# Mutating a minibinder against a tRNA hydroxylase

The target is the Actinomycetota hydroxylase for synthesis of 2-methylthio-cis-ribozeatin in tRNA, or possibly one domain of it.

Target sequence: MSKEPADAAEPRPEPPADPSAEEPRDALYHEGVVDLLGVLAYAELSAFSRLAADSEMAPKQPLKAQLAGVAVAEFHHYERIVRALTELGADPELAMAPFVPAIDSFHERTKPATWLEGLVKAYIGDGLAADFYREIARYVDEPVRGIVLTSLEDAERADFVVHVVREAIKEDPRVAGRLALFGRRMLGESLTQAQQVAVERDGLAALVVGGNGRPGADLAEVARMFARLTDRHTERMTRLGLAA

Starting binder: GDDDDDDDDDEEELEELLKEYREFSEEQRERHDKLFDKVESKISGGPSNSFLGRPYLFVYDFFLAVQEFFEAFFEAFLEELEELEEEDEEEERR

Predicted complex (target, then binder):
């Protein structure tokens, strides 16, 4: 026997559940996990690049340093996700590649025109991304779920944005209308990006759908996901002083 | 002089905001329609009611949910901005 052909296996009469019936299910789940980590990795890498560029608009050195610190945190999250991809046997560059056009388009369509818009983008964009990935993480197993959720933690670094934006509105209430429009653009472009990814990546959609023994979302749960997302977005806008 | 500039700037800024919001809404609808055509094409060309077809049906339901949300969300914001424009016009007439 020079080779071990799989078709030479000796099936037993009345065996336990056929293990080969589970392999397509596991492969689709694995594909979805690689896609999730790939899109998250590129989202964090591109966020680093855009936040670093936006920090050049800062009117004072301490504010530049604060936004740069947000950017650095995104890069460290990217590094953790790349390690996770490698540990799963995936090539990080190949895993990210399908998402480059959608994420780059999002950033071009949400390019801030002012320092204050840059701050709103940092705060709202980070929040929307965290909400989307937190929802999807519910449908993956450990240790991947923990890796994703840890990469979304942004304890306290966004608090300076709330203060700066609220003070700017106090000094010139006219900026509130422009910033509110920009925040709504952030939400709309984020949802369109999610739609584009869902159409193009069967594995990611399959994570949320579930099936074959895995839990999934039905239409009522999709509606609840949107309700949670919009409630949290409204809370962030209100914290910035933009829902008044 | 300086008192006239404030009123004109506010009204012009509100009209510009409304224009940009309407343009954004039109862009989103067009992009949504193009993406939705792709979803419908995948459903029509793929196996129906099969295990491999379930992700496409979920994506279809996801698009419908996003569409319904956008219609309600954009309409409410437009009404808010138009109310602000009407209040400014009433103040000018007084």
């Amino acid at each position: 026997m020079s080779k071990e052909p799989a078709d030479a296996a000796e099936p037993r009469p009345e065996p336990p559940a056929d293990p080969s019936a589970e392999e397509p299910r596991d492969a689709l789940y694995h594909e979805g996990v690689v896609d999730l980590l790939g899109v998250l990795a590129y989202a964090e890498l591109s966020a680093f690049s855009r936040l670093a560029a936006d920090s050049e608009m800062a009117p004072k050195q301490p504010l530049k340093a604060q936004l740069a610190g947000v950017a650095v945190a995104e890069f460290h999250h990217y590094e953790r996700i790349v390690r996770a991809l490698t540990e799963l046997g995936a090539d990080p560059e190949l895993a990210m590649a399908p998402f480059v056009p959608a994420i780059d388009s999002f950033h071009e369509r949400t390019k801030p025109a002012t320092w204050l818009e840059g701050l709103v983008k940092a705060y709202i964009g980070d929040g929307l991304a965290a909400d989307f990935y937190r929802e999807i993480a519910r449908y993956v197993d450990e240790p991947v779920r923990g890796i994703v959720l840890t990469s979304l933690e942004d304890a306290e670094r966004a608090d300076f944005v709330v203060h700066v934006v609220r003070e700017a509105i106090k000094e010139d209430p006219r900026v509130a209308g422009r910033l509110a429009l920009f925040g709504r653009r952030m939400l709309g472009e984020s949802l369109t990006q999610a739609q584009q990814v869902a159409v193009e990546r069967d594995g990611l959609a399959a994570l949320v759908v579930g099936g074959n023994g895995r839990p999934g979302a039905d239409l009522a749960e999709v509606a609840r996901m949107f309700a949670r997302l919009t409630d949290r977005h409204t809370e962030r806008m209100t914290r910035l002083g933009l829902a008044a | 002089g300086d008192d006239d500039d404030d009123d004109d700037d506010d009204e012009e800024e509100l009209e510009e905001l409304l224009k940009e919001y309407r343009e954004f809404s039109e862009e989103q609808r067009e992009r949504h329609d193009k993406l939705f055509d792709k979803v419908e094409s995948k459903i029509s060309g793929g196996p129906s009611n099969s295990f491999l077809g379930r992700p496409y049906l979920f994506v279809y339901d996801f698009f419908l949910a996003v569409q319904e949300f956008f219609e309600a969300f954009f309409e409410a914001f437009l009404e808010e901005l138009e109310e602000l424009e009407e209040e400014d016009e009433e103040e000018e007439r007084r």

Every structure and effect described here comes from computational prediction, not measurement.

## Round 1: Glu27Asp/His32Gln

In the binder's first helix, Glu27 grazes target Arg109 and Arg185, and His32 grazes target Gln195. The prediction for Glu27Asp/His32Gln is an improvement on the start, and this design becomes the reference, the best so far, on which later mutations are made. Asp27 forms a salt bridge with Arg109, despite lying near the target's like-charged Glu189, and Gln32 hydrogen-bonds to Gln195. Either new pairing could explain the gain.

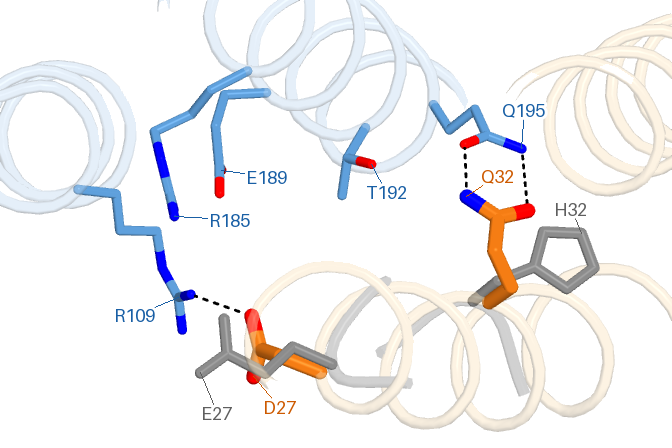
Glu27Asp/His32Gln, with old side chains gray, new ones orange, and target residues, including Arg109, Glu189 and Gln195, blue. Each close-up shows one of several predicted models, with close polar atoms joined by dashes; the discussion ignores those that don't recur across predictions.

## Round 2: Phe24Gln/Phe62Gly/Phe63Thr

Binder Phe24 rests against target Arg185 and Glu189, while second-helix Phe62 and Phe63 both meet target Gln195. Predicted affinity is severely compromised, and the reference stays. The binder can no longer be placed reliably. Removing three rings probably strips away too much packing surface.

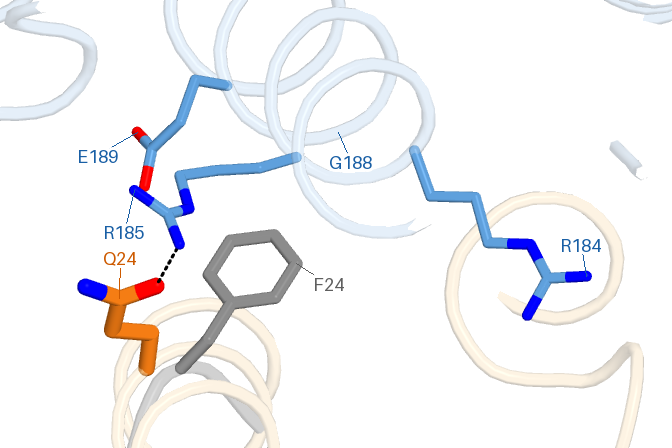
Phe24Gln beside target Arg185 and Glu189.

## Round 3: Phe51Ala/Phe77Trp

Phe51, in the binder's loop, touches target Pro24, Arg25 and Leu28; second-helix Phe77 lies on target Leu181 and Arg184. These mutations are predicted to benefit binding and are carried forward. Ala51 makes no lasting contact, while Trp77 keeps both partners. The larger ring may cover them better, and the loop's phenylalanine appears dispensable.

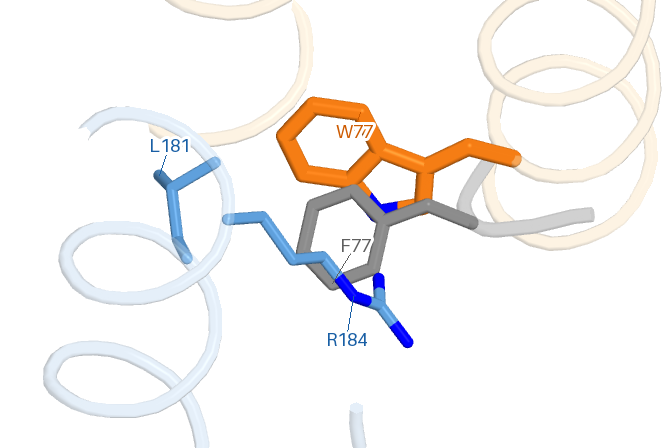
Phe77Trp beside target Leu181 and Arg184.

## Round 4: Glu20Lys/Lys42Phe

On the first helix, Glu20 and Lys42 form salt bridges with target Arg178 and Asp202, respectively. Modelled with the target, the variant seems a much weaker binder and is dropped. No dependable arrangement emerges. Both bridges are presumably lost, and Lys20 may repel Arg178.

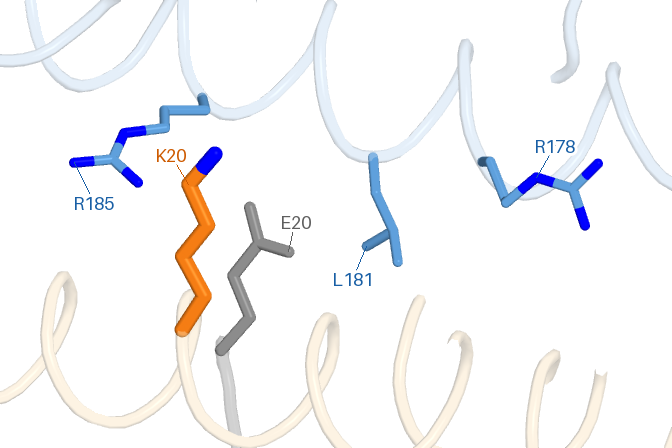
Glu20Lys beside target Arg178, Leu181 and Arg185.

## Round 5: Leu35Tyr/Val59Trp

First-helix Leu35 sits against target Gln195 and Gln196, and second-helix Val59 against target Ala198. The pair makes for a far worse predicted binder, so the reference holds. Tyr35 hydrogen-bonds to Gln196 and Trp59 reaches target Ala205 and Val209, but binder Gln32 loses its hydrogen bond. The added bulk may unsettle neighbouring residues, though the contacts hardly explain so large a drop.

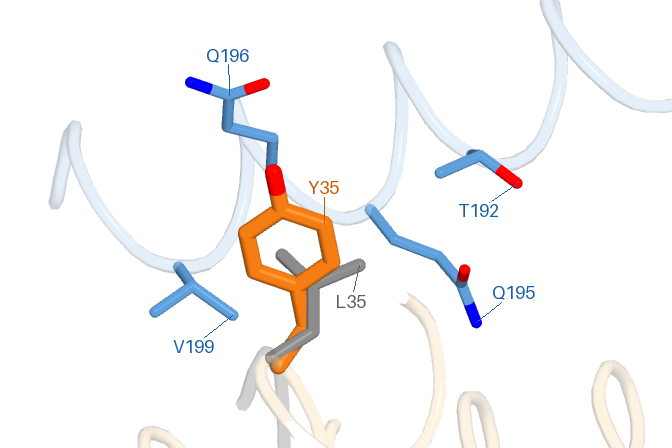
Leu35Tyr beside target Thr192, Gln195 and Gln196.

## Round 6: Leu17Ile/Val39Ile/Phe58Arg

In the first helix, Leu17 touches target Arg178 and Leu181, and Val39 touches target Val199. In the second, Phe58 meets target Val209, Ala217 and Val222. Computed binding is better than the reference's, and all three mutations are kept. Ile17 now lies on target Gly177 and Arg178, Ile39 retains Val199, and Arg58 contacts target Val209 and Asp218. Binder Tyr21 also gains a hydrogen bond to target Arg184. A positive charge near Asp218 might help, but no mutation can be credited alone.

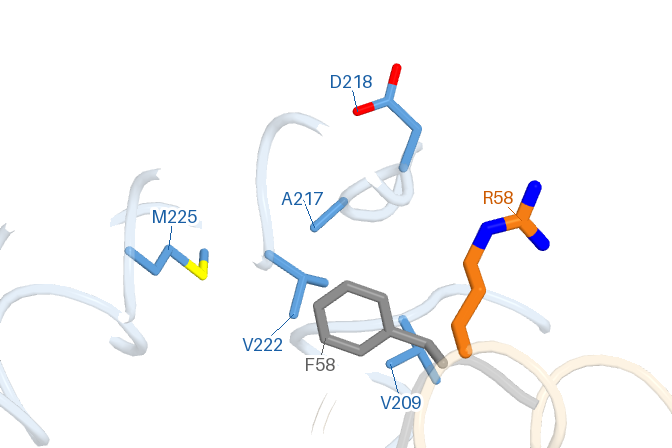
Phe58Arg beside target Val209, Asp218 and Val222.

## Round 7: Arg58Met/Phe63Glu

Binder Arg58 lies along target Val209 and Asp218, and Phe63 against target Gln195. The prediction is a large setback, and neither mutation is kept. Both new residues lack stable target contacts. A plausible cause is the cost of taking a charged glutamate out of water to sit where a ring was.

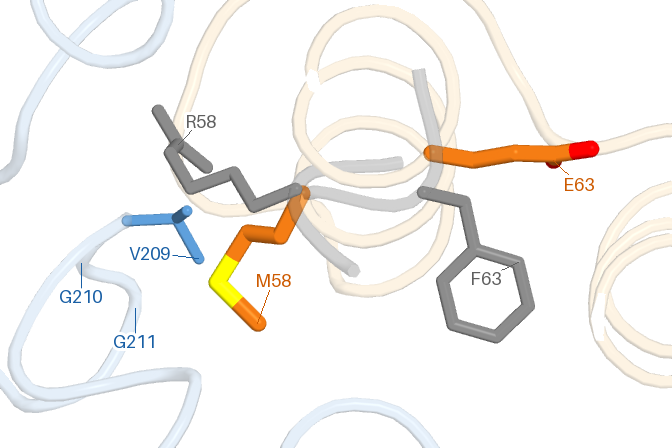
Arg58Met/Phe63Glu, with the old binder overlaid on the new pose, and target Val209, Gly210 and Gly211.

## Round 8: Leu52Met/Phe63Leu

The binder's loop residue Leu52 touches target Ala206, and Phe63 still meets target Gln195. Predicted affinity is essentially unaltered, so the reference stays. Met52 has no consistent partner, while Leu63 contacts target Gln195 and Val199, suggesting that a nonaromatic hydrophobic residue can serve there.

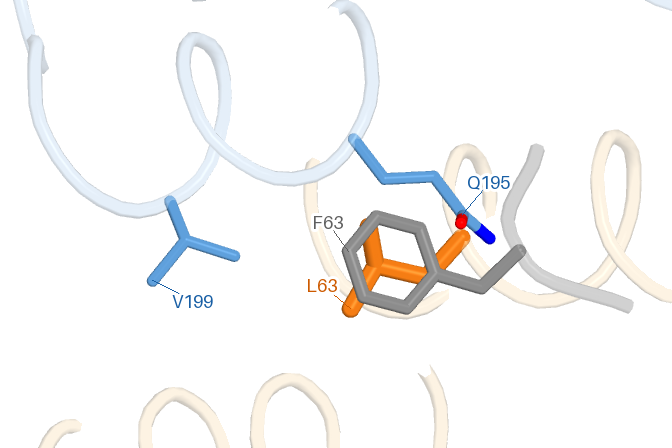
Phe63Leu beside target Gln195 and Val199.

## Round 9: Arg31Asn/Pro55Phe

First-helix Arg31 forms a salt bridge with target Glu189; second-helix Pro55 brushes target Val209, Gly210 and Gly211. The mutations are predicted to be highly detrimental to binding and are discarded. Asn31 only skims target Thr192, and Phe55 presses on target Asp202, Ala206 and Val209. The binder shifts, and its Asp27 loses the bridge to target Arg109. Lost charge pairing, added bulk or both may be responsible.

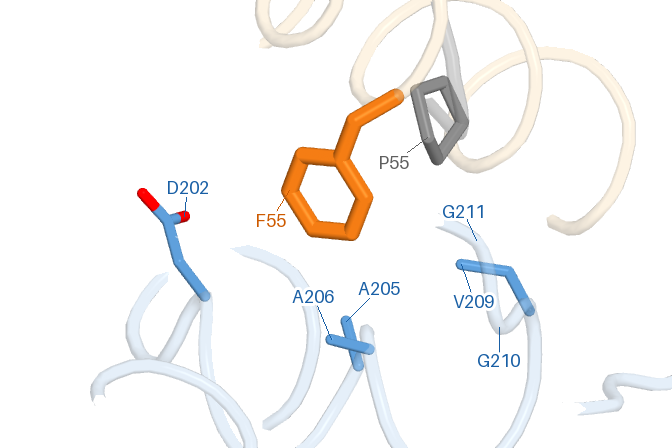
Pro55Phe beside target Asp202, Ala206 and Val209.

## Round 10: Tyr56Phe/Phe73Tyr

On the second helix, Tyr56 hydrogen-bonds to target Asp202 and the Val199 backbone, while Phe73 rests on target Arg184 and Leu187. The modelled variant seems to bind about as well, and the reference remains. Phe56 loses both bonds, while Tyr73 gains one to the backbone of target Ala244. The effects may cancel.

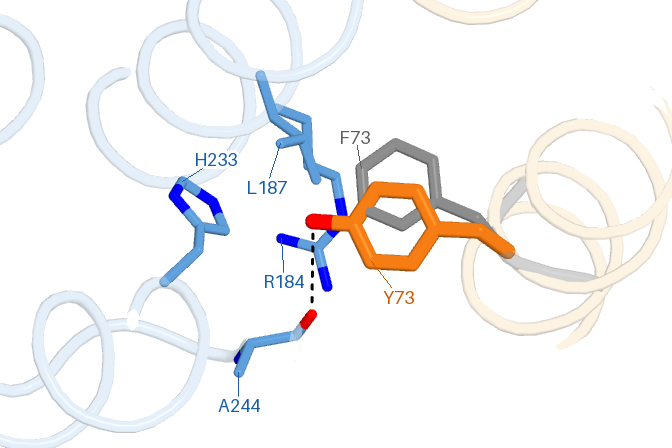
Phe73Tyr beside target Arg184, Leu187 and Ala244.

## Round 11: Phe24Gln/Phe73Trp

Binder Phe24 covers target Arg184 and Arg185, and Phe73 target Arg184 and Leu187. This combination makes for a worse predicted binder and is set aside. Gln24 keeps only Arg185, Trp73 keeps only Arg184, and binder Tyr21 loses its hydrogen bond. Looser packing around Arg184 is a possible cause.

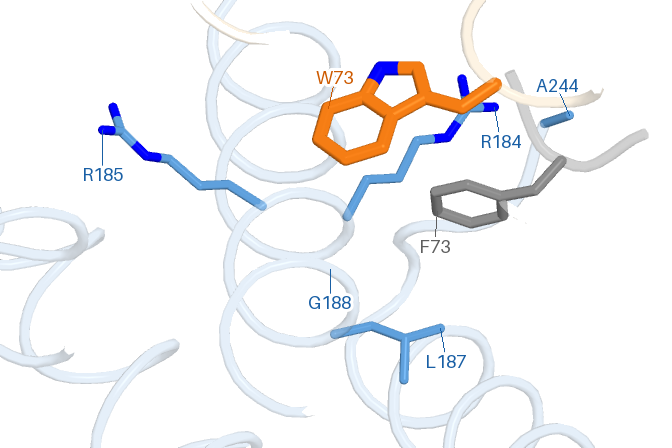
Phe73Trp beside target Arg184, Arg185 and Leu187.

## Round 12: Asp9Ile/Glu20Arg/Lys42Val

First-helix Asp9 lightly touches target Arg174, while Glu20 and Lys42 pair with target Arg178 and Asp202. Expected binding is far worse than that of the reference, which stands. The binder's placement is uncertain. As in round 4, reversing one charge and deleting another probably breaks important salt bridges.

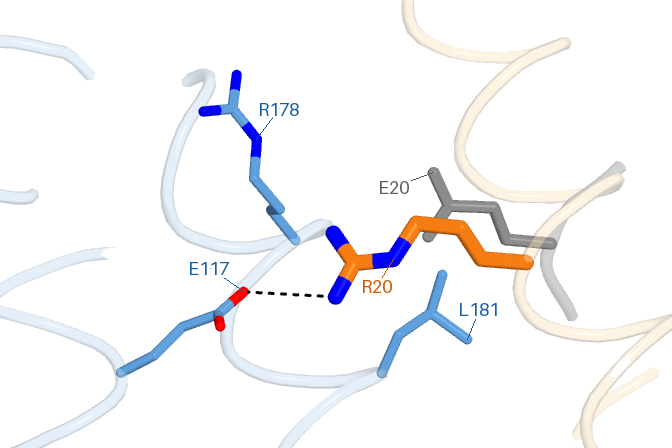
Glu20Arg beside target Glu117, Arg178 and Leu181.

## Round 13: Ala65Met/Phe73Trp

Second-helix Ala65 touches target Phe226, and Phe73 lies on target Arg184 and Leu187. The prediction is an improvement, giving a new reference. Met65 adds target Val222 and Ala223, while Trp73 keeps both partners and hydrogen-bonds to the backbone of target Ala244. Methionine plausibly fills hydrophobic space beyond alanine's reach. Trp73 also appears in the round 11 setback, so its own contribution is uncertain.

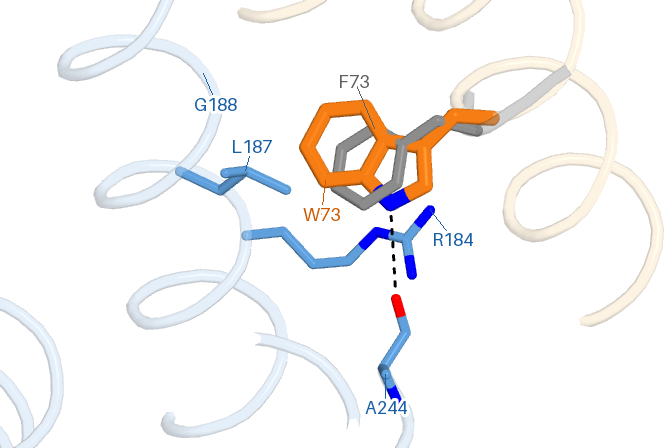
Phe73Trp beside target Arg184, Leu187 and Ala244.

## Round 14: Arg58Leu/Phe63Leu

Binder Arg58 contacts target Val209, Asp218 and Leu219, and Phe63 target Gln195 and Val199. Predicted affinity is about the same, and the reference is retained. The leucines preserve these contacts, and Leu58 adds target Val222, so a charge at position 58 appears optional.

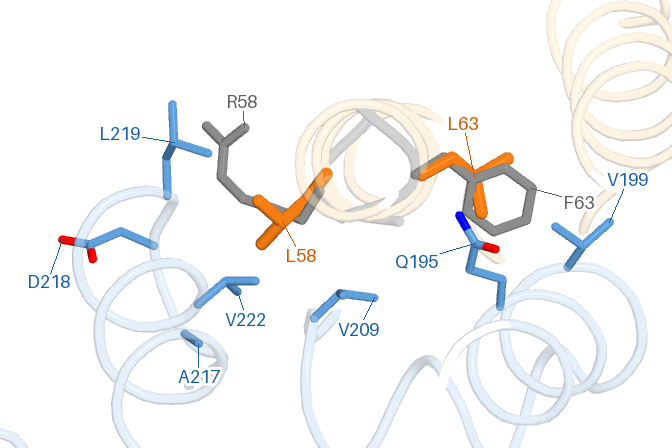
Arg58Leu/Phe63Leu beside target Gln195, Val199, Val209 and Asp218.

## Round 15: Phe24Gln/Trp77Glu

Binder Phe24 lies on target Arg184 and Arg185, and Trp77 on target Ala180, Leu181 and Arg184. The pair is predicted to harm binding greatly and is rejected. Gln24 hydrogen-bonds to Arg185, but Glu77 scarcely reaches Leu181, and binder Glu13 loses a salt bridge to target Arg178. Despite its arginines, this patch seems to prefer rings, which can lie along their hydrocarbon stems.

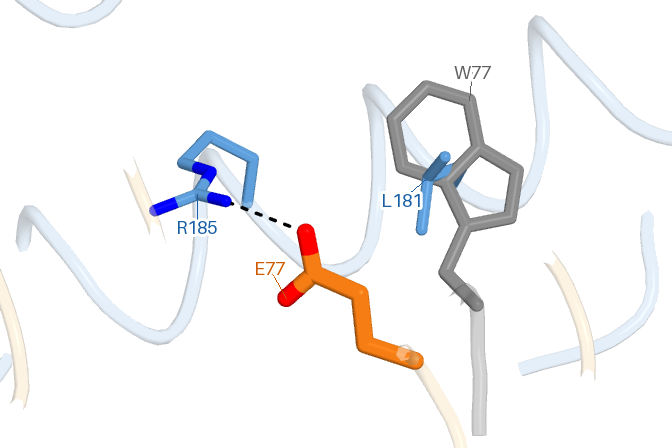
Trp77Glu, with the old binder overlaid on the new pose, and target Leu181 and Arg185.

## What the predictions favor

The best design comes from round 13 and carries Leu17Ile/Glu27Asp/His32Gln/Val39Ile/Phe51Ala/Phe58Arg/Ala65Met/Phe73Trp/Phe77Trp. Its interface is confidently modelled, and its predicted binding is far better than the start's.

Final binder: GDDDDDDDDDEEELEEILKEYREFSEDQRERQDKLFDKIESKISGGPSNSALGRPYLRVYDFFLMVQEFFEAWFEAWLEELEELEEEDEEEERR

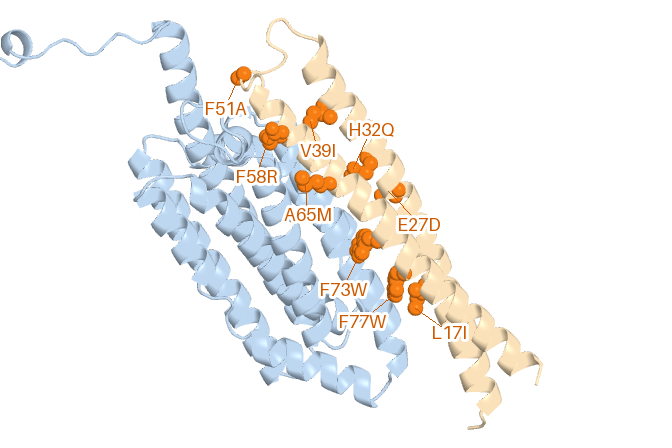
The final complex, with the target pale blue, the binder pale orange and side chains that differ from the start as orange spheres.

The predictions favor aromatic residues at binder positions 24, 73 and 77, around target Arg184, and a long hydrophobic residue at 65, near target Phe226. Binder Phe62, Val66, Phe69 and Phe70 complete this nonpolar face. Position 63 accepts phenylalanine or leucine, and 58 arginine or leucine.

Along the first helix, they favor matched polar partners: acids at 20 and 27 for target Arg178 and Arg109, bases at 31 and 42 for target Glu189 and Asp202, and glutamine at 32 for target Gln195.

They disfavor designs with a positive charge at 20, polar replacements at 24, 63 or 77, or bulky rings at 35, 55 or 59. Because every round combines mutations, each single-position preference remains an inference.